# A Nanobody Against an Hsp20/Alpha-Crystallin Protein: A Study in Molecular Recognition

Target, a bacterial Hsp20/alpha crystallin family protein (possibly one domain of it): MVSDFNRLQQQMRRLMEDMVHQLSPRFLLDQRVWYPQMDIMETPQAFVILADASGLKKNEIQVTIKKNLVYLYGRRERPSTPETMRFLQMEIEYGSFERVFQLPVLINEDKIEAQYQDGLLTITLPKKPTQAKTIPIK

Starting design, a nanobody (VHH), numbered sequentially along the chain: QVQLQESGGGLVQPGGSLRLSCAASGDISSILAVGWYRQSPGKQRELVATIFDDISLNHVYSVKGRFTISRENAKNAWYLQMNSLKPEDTGVYYCHAYLQGGLSSWGQGTQVTVSS

Backbone model:
């Protein structure tokens, strides 16, 4: 029930964003940017982002963390095509992308790991350790 | 809701400078990051620079050292300082804000033309 509601909310947001872009007058530029599909998962020790980002170059992926904010940047370039080619269908999105996530807790910025393999980008964001405080008895 | 308004574009000679401004109104506290995109004639829109908290990031190698993104908290404004402008920098420049909840907002764009 809760997951169905969240999915409906995401679909509604996506629809509204598409409507804004598609209802623009013919002189307005297409402002939609490509967004890799992403999952954000939580374990007791960390958050994990799994992004479907095939076609990215490793050296063009950037992950930057500040406090509980995660910034992702990458670029996917369309492959070169022969001059004798025409497209019959074009659905793959290309170009640069960025995503910003706000996580519910602070991240241990020194221990972030990122791996890119088989078109999947995996980012592991360890939570900051909980500090125990001892109250002196006076 | 956040509304963005760009200004500061115009016609400039090669080697000149412009400072683009992006003024925000509405729910400013929802803004997580601001970026500048540009769209050159005949090309796809590209992300040029982003400011994320107090971190400034430059995403286009050919503008590295020439363009600087900055923020002025007191005015709810972001700037793109563009120095040593070249004809290939010609295009429409858009301010974009990433908002809480996975939302975003776009400005309407400001034209930058670099020609002799």
């Amino acid at each position: 029930m809760v997951s169905d509601f969240n999915r409906l909310q995401q679909q509604m947001r996506r629809l509204m964003e598409d409507m804004v872009h598609q209802l623009s007058p013919r002189f307005l530029l297409d402002q939609r940017v490509w967004y890799p599909q992403m999952d954000i998962m939580e374990t007791p020790q960390a958050f994990v982002i799994l992004a479907d980002a095939s076609g990215l170059k490793k050296n063009e992926i950037q992950v930057t963390i500040k406090k509980n904010l995660v910034y992702l940047y990458g670029r996917r370039e369309r492959p070169s095509t022969p001059e004798t080619m025409r497209f019959l269908q074009m659905e793959i999105e290309y170009g640069s992308f960025e995503r910003v996530f706000q996580l519910p807790v602070l991240i241990n910025e020194d221990k972030i790991e990122a791996q890119y393999q088989d078109g999947l980008l995996t980012i592991t964001l360890p939570k900051k350790p909980t500090q125990a405080k001892t109250i002196p008895i006076k | 809701q956040v509304q963005l308004q760009e200004s500061g574009g115009g016609l400039v000679q090669p080697g000149g400078s412009l400072r683009l401004s992006c003024a925000a109104s509405g729910d400013i506290s929802s803004i997580l990051a601001v970026g500048w995109y540009r769209q050159s004639p005949g090309k796809q829109r590209e992300l040029v620079a982003t400011i994320f908290d107090d971190i400034s990031l430059n995403h286009v190698y050919s503008v590295k050292g020439r363009f600087t993104i900055s923020r002025e908290n007191a005015k709810n404004a972001w700037y793109l300082q563009m120095n040593s402008l070249k004809p290939e920098d010609t295009g429409v420049y858009y301010c974009h804000a990433y908002l809480q909840g996975g939302l975003s907002s776009w400005g309407q764009g400001t034209q930058v033309t670099v020609s002799s």

Nothing here was measured in a laboratory: the structures are modelled, and each effect is called from how a structure prediction model rates the interface.

## 1. T50N

The first mutation replaces T50, in CDR2 of the binder, with asparagine. T50 hydrogen-bonds to the target's Y71 and E98 and also packs against Y71. Predicted binding is reduced, and the working design stays as it was. Yet N50 keeps every one of those contacts. The modelled pose shifts, with the binder's F52 gaining V100 and I55 losing T64, but these small exchanges don't explain the result.

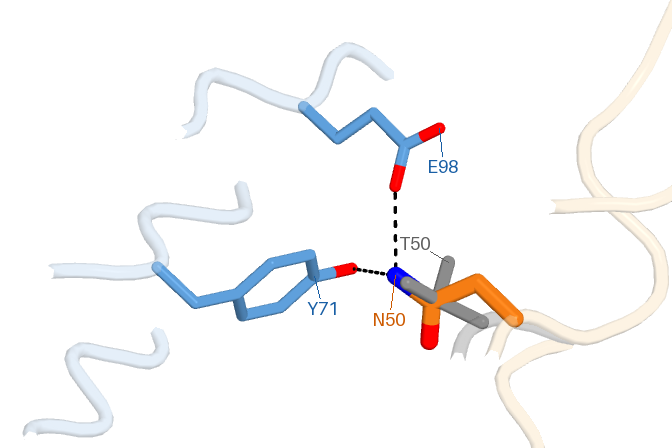
T50N, with N50 in orange, T50 in gray, and the target's Y71 and E98 in blue. Each close-up shows one of several predicted models, with close polar atoms joined by dashes; only those that persist from model to model count as bonds in the text.

## 2. L103F

In CDR3, L103 becomes phenylalanine. The leucine has no steady contact with the target. Computed binding is unchanged, so the mutation isn't carried forward. F103 makes no steady contact either, although the pose shifts. A larger ring that finds no partner on the target probably has little to contribute.

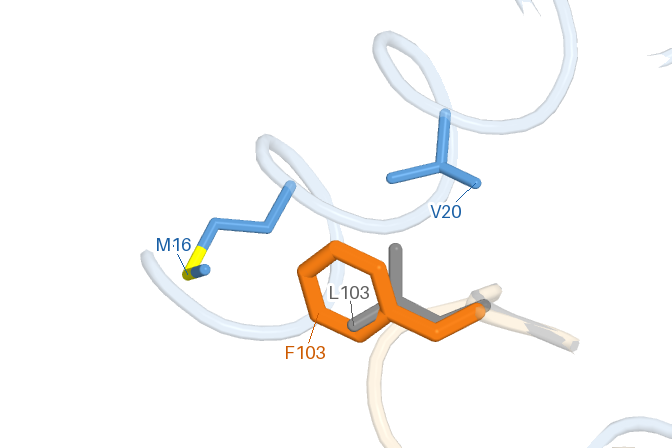
L103F, with the old binder laid onto the new pose and the target's M16 and V20 shown.

## 3. G102L

The neighboring CDR3 residue, G102, also lacks a steady target contact, and here it becomes leucine. The model sees the variant as no more and no less likely to bind, and the working design stands. L102 does reach the target, packing on F101, but T50 loses its hydrogen bond to Y71 as the pose shifts. The gain and the loss may roughly cancel.

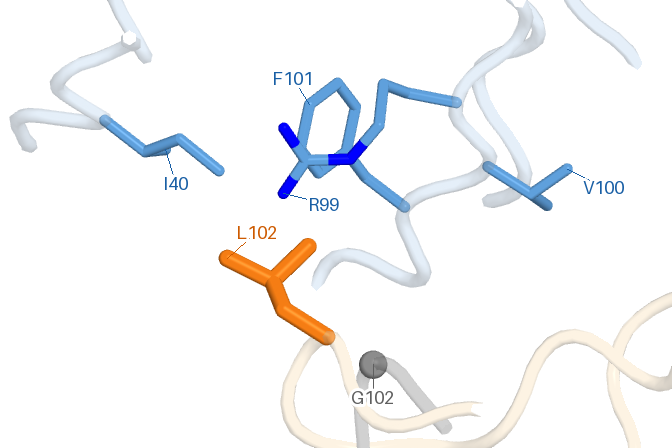
G102L, shown with the target's I40, R99, V100 and F101.

## 4. L57H

L57, in CDR2, packs on the target's Q62 and Y71. The mutation puts histidine there. It is predicted to be harmless but brings no gain, and L57 is kept. H57 has no steady target contact. T50 and H59 lose hydrogen bonds to Y71, and I55 loses T64, while T50 now packs on E98 and V60 on Y71 and Y73. These new contacts may offset what the more polar histidine gives up.

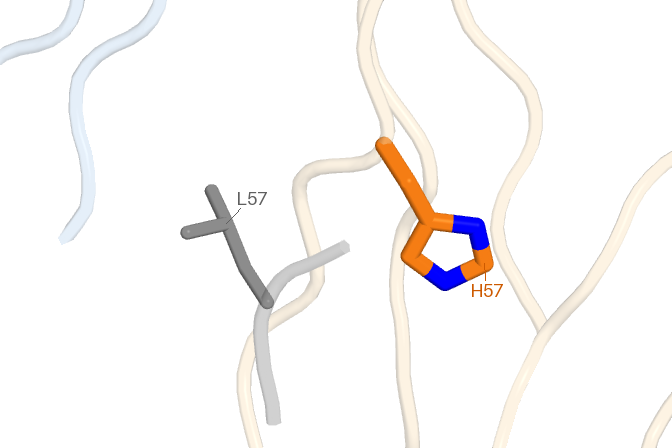
L57H, with the old binder laid onto the new pose; no target residue is close enough to be drawn.

## 5. T50I

Position 50 is tried again, this time with isoleucine in place of the threonine that bonds to Y71 and E98. The mutation is predicted to weaken binding, and T50 remains. The model doesn't settle on a trustworthy placement for this variant, so its contacts can't be read. Isoleucine's side chain cannot hydrogen-bond, which likely hurts beside Y71 and E98. That can't be the whole story at this position, since N50 kept those bonds and still fell short.

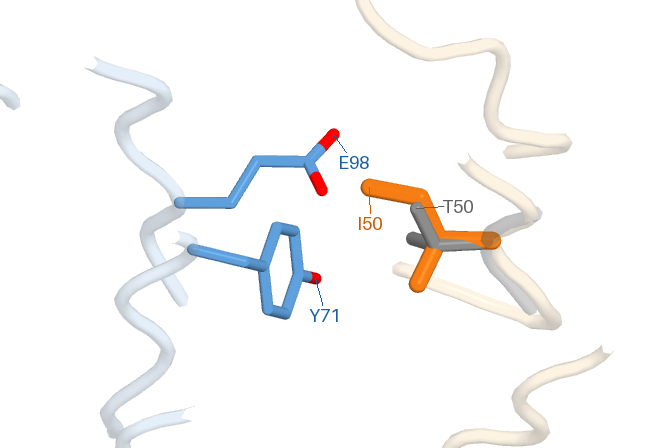
T50I, laid onto the earlier design's pose, with the target's Y71 and E98.

## 6. L57F

L57, packed on Q62 and Y71, is now exchanged for phenylalanine. Predicted binding is improved, and F57 enters the working design. The new ring packs on T64 and Y71. Around it the pose shifts: T50 packs on E98 but loses its hydrogen bond to Y71, and I55 loses T64 and K66. A plausible reason is that a large, nonpolar aromatic ring suits the surface around Y71 better than leucine or the more polar histidine.

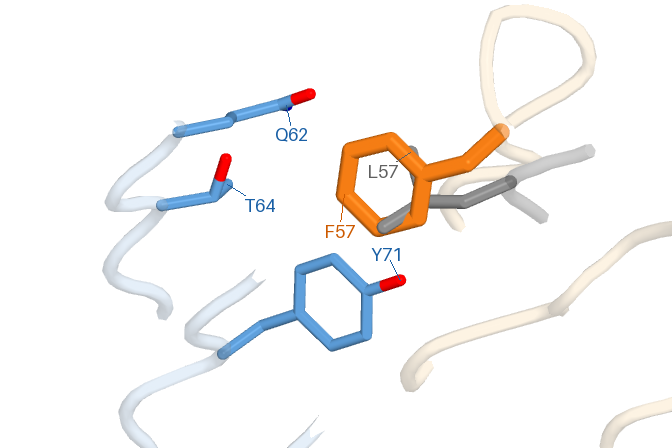
L57F, shown with the target's Q62, T64 and Y71.

## 7. G102F

With F57 in place, G102 is changed to phenylalanine; the glycine still has no steady contact. The variant is more likely to bind, by the model, and becomes the working design. F102 packs on the target's I40 and F101. Nearby, L32 trades L69 and V100 for F101, A33 gains V100, and H59 gains a hydrogen bond to E98, while T50 no longer packs on Y71. The bulky ring probably covers nonpolar surface that glycine leaves bare. Leucine, tried before F57 was present, reached only F101.

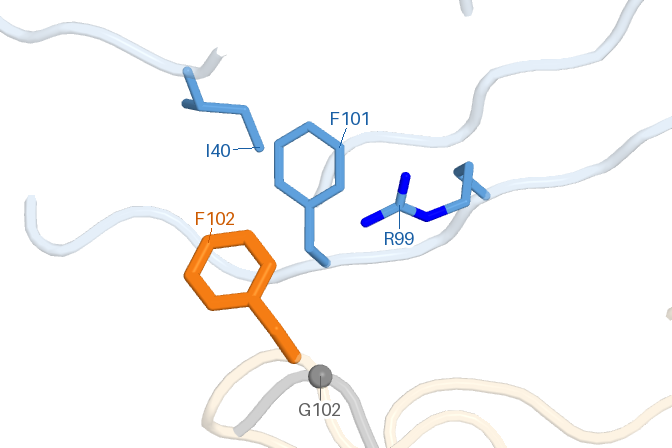
G102F, shown with the target's I40, R99 and F101.

## 8. F52L, S56V and L103G

Three mutations arrive together. F52, in CDR2, packs on the target's L69, V70, Y71 and V100; S56, also in CDR2, and L103, in CDR3, have no steady contact. Computed binding goes up, and all three are carried forward. L52 keeps only L69 and V100, while V56 and G103 still touch nothing steadily. Elsewhere, L32 regains L69, Q44 gains a hydrogen bond to E93, and H59 packs on Y71 but loses its bond to E98. The smaller leucine may let its neighbors settle, but no variant separates the three, so none can be credited alone.

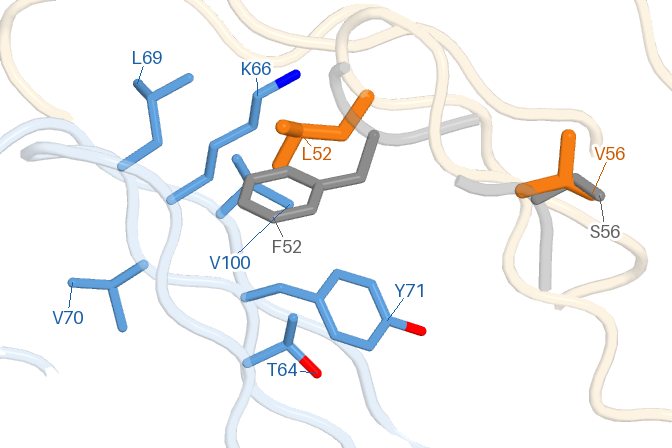
F52L and S56V, shown with the target's T64, K66, L69, V70, Y71 and V100.

## 9. L32K

L32, in CDR1, packs on the target's L69, F101 and Q102. Lysine takes its place. The mutation is predicted to be very harmful, so L32 is retained. K32 still packs on L69 and Q102 but loses F101, and Q44 loses its hydrogen bond to E93 as the pose shifts. A positive charge is probably costly beside nonpolar L69 and F101.

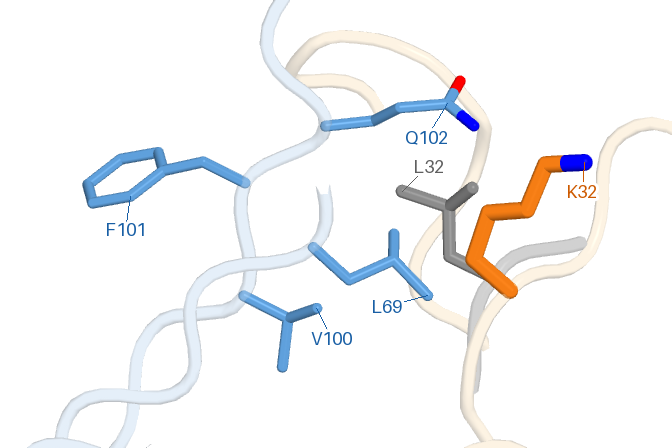
L32K, shown with the target's L69, V100, F101 and Q102.

## 10. L32F, H59F and Y98H

This variant combines changes in all three loops. L32 packs on L69, F101 and Q102. H59 hydrogen-bonds to Y71 and packs on Y71 and Y73. Y98 hydrogen-bonds to both the backbone and side chain of the target's E98, and packs on E98, R99 and V100. Predicted binding drops steeply, and the working design is untouched. No reliable pose emerges, so the new contacts are unknown. F59 cannot replace H59's hydrogen bond, which may contribute, but the share of each mutation can't be told apart.

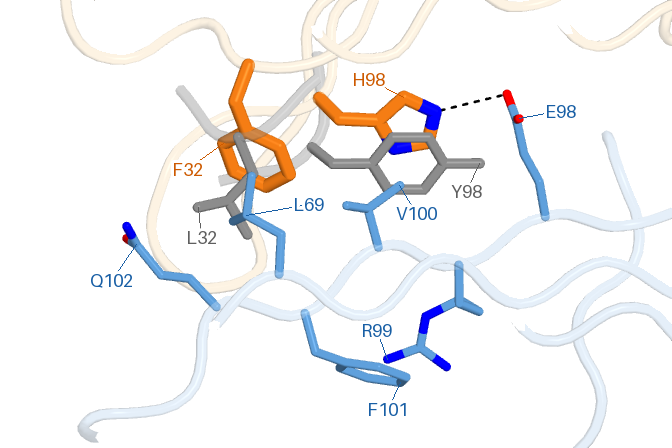
Y98H and L32F, shown with the target's L69, E98, R99, V100, F101 and Q102.

## 11. F57D

Here F57, which now packs on Q62, T64 and Y71, becomes aspartate. By the model, the variant is far less likely to bind, and F57 stays. D57 has no steady target contact, and L52 loses V100. A short, charged side chain likely cannot replace the nonpolar packing of the ring.

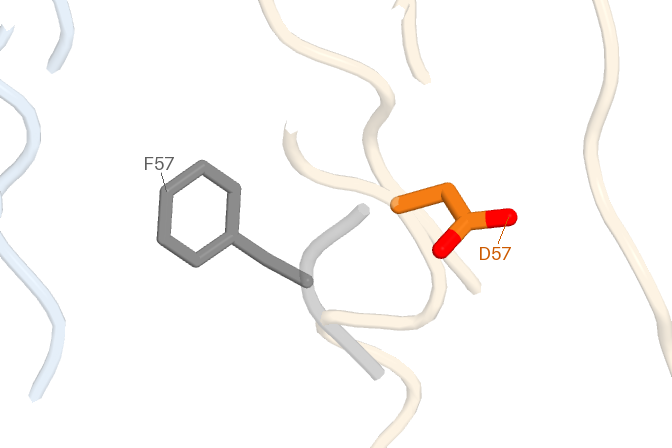
F57D, with the old binder laid onto the new pose; no target residue is close enough to be drawn.

## 12. L32M

Methionine replaces L32, the residue packed on L69, F101 and Q102. The change is modest chemically, but it is predicted to weaken binding, and leucine is kept. M32 holds all three contacts and adds V100, so the contacts leave this result unexplained.

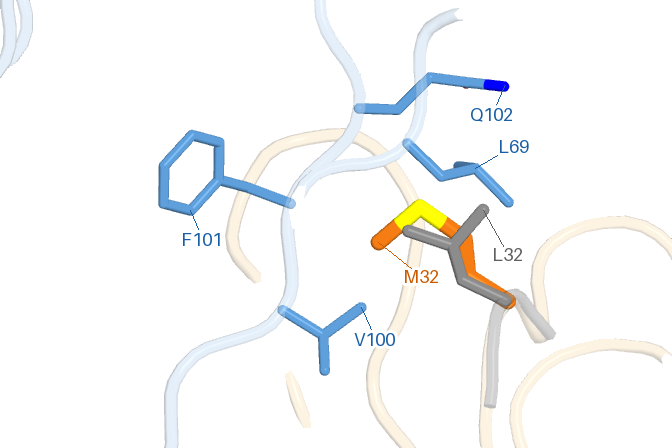
L32M, shown with the target's L69, V100, F101 and Q102.

## 13. I55V, H59Y and F102K

Another triple variant alters I55, which has only a marginal contact with K66; H59, bonded to Y71 and packed on Y71 and Y73; and F102, packed on I40 and F101. Computed binding goes down sharply, and none of the mutations is kept. The model offers no dependable pose. Trading F102's nonpolar ring for a charged lysine may well hurt, but the three effects cannot be separated.

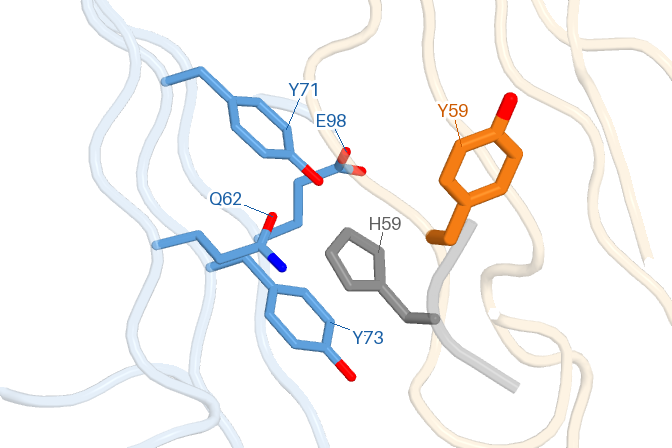
H59Y, shown with the target's Q62, Y71, Y73 and E98.

## 14. S104T

S104, in CDR3, only grazes the target's D30. It becomes threonine. Predicted binding is unchanged, and the serine remains. T104 has no steady contact, and Q44 loses its hydrogen bond to E93. So slight a contact was probably contributing little.

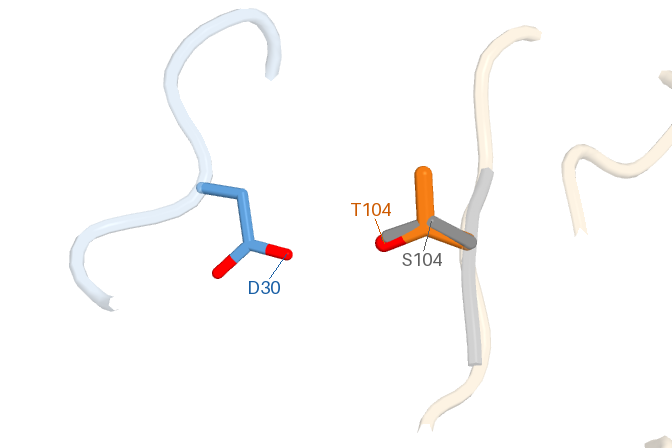
S104T, shown with the target's D30.

## 15. Y98K

Y98 is now changed alone, to lysine. The tyrosine hydrogen-bonds to the target's E98, through both its backbone and side chain, and packs on E98, R99 and V100. The mutation is predicted to weaken binding severely, and Y98 stays. With no confident placement, the new contacts can't be described. Lysine lacks the aromatic ring, and its positive charge may sit poorly near R99, even with E98 close by.

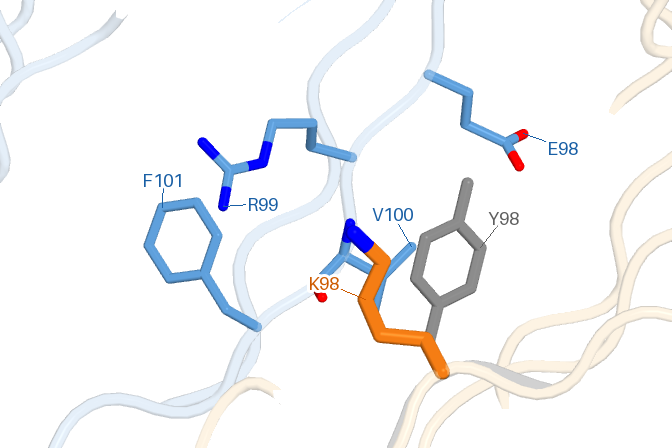
Y98K, laid onto the earlier design's pose, with the target's E98, R99, V100 and F101.

## 16. L32N

Asparagine is placed at position 32, where leucine packs on L69, F101 and Q102. Predicted binding is reduced, and L32 is kept. N32 packs only on L69. The backbone of the binder's G101 gains hydrogen bonds to Q102, but these evidently don't compensate. A polar side chain is likely a poor match for this largely nonpolar patch.

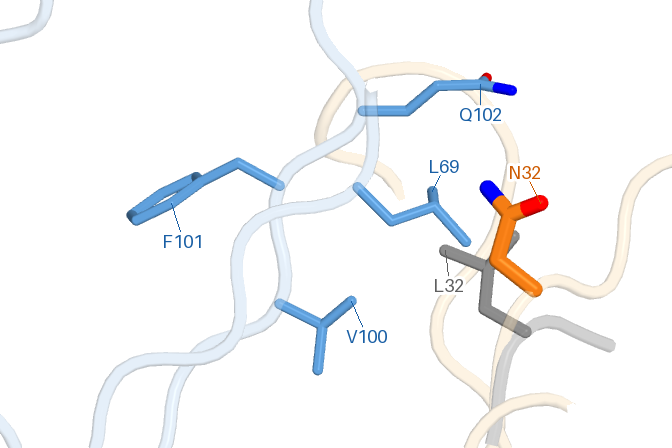
L32N, shown with the target's L69, V100, F101 and Q102.

## The final design

The best design is the one reached with F52L, S56V, L57F, G102F and L103G. Its predicted binding is far better than the starting design's, and its modelled interface is confident.

Final design: QVQLQESGGGLVQPGGSLRLSCAASGDISSILAVGWYRQSPGKQRELVATILDDIVFNHVYSVKGRFTISRENAKNAWYLQMNSLKPEDTGVYYCHAYLQGFGSSWGQGTQVTVSS

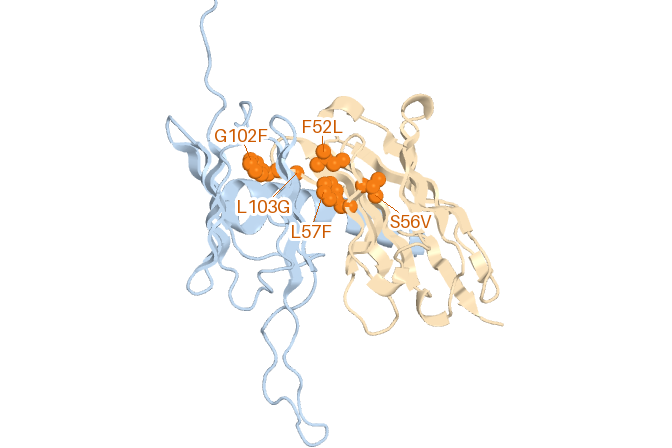
The whole final complex, with the target in pale blue, the binder in pale orange, and the side chains that differ from the start as orange spheres.

## What this target wants from a binder

The predictions favor nonpolar and aromatic side chains over the target's strands, supported by a few well-placed polar contacts. Position 57 favors phenylalanine against T64 and Y71; histidine brought no gain over leucine, and aspartate was very harmful. Position 102 favors phenylalanine against I40 and F101, where leucine merely matched glycine in an earlier design.

Position 32 favors leucine beside L69 and F101: lysine, asparagine and even methionine were each predicted to be worse. Position 98 favors tyrosine, which pairs hydrogen bonds to E98 with aromatic packing; lysine was far worse. Position 50 favors threonine, though its contacts don't fully show why.

Leucine at 52 came with two other mutations, so its own value is uncertain, as are the effects of changes at 55 and 59, which were tested only in combinations. D53 and D54 form salt bridges with K66 and seem sensible to keep, though neither was tested. Positions 103 and 104 make little contact, and the single changes there altered nothing. Above all, the predictions advise against placing charge where the binder meets L69, Y71 and F101.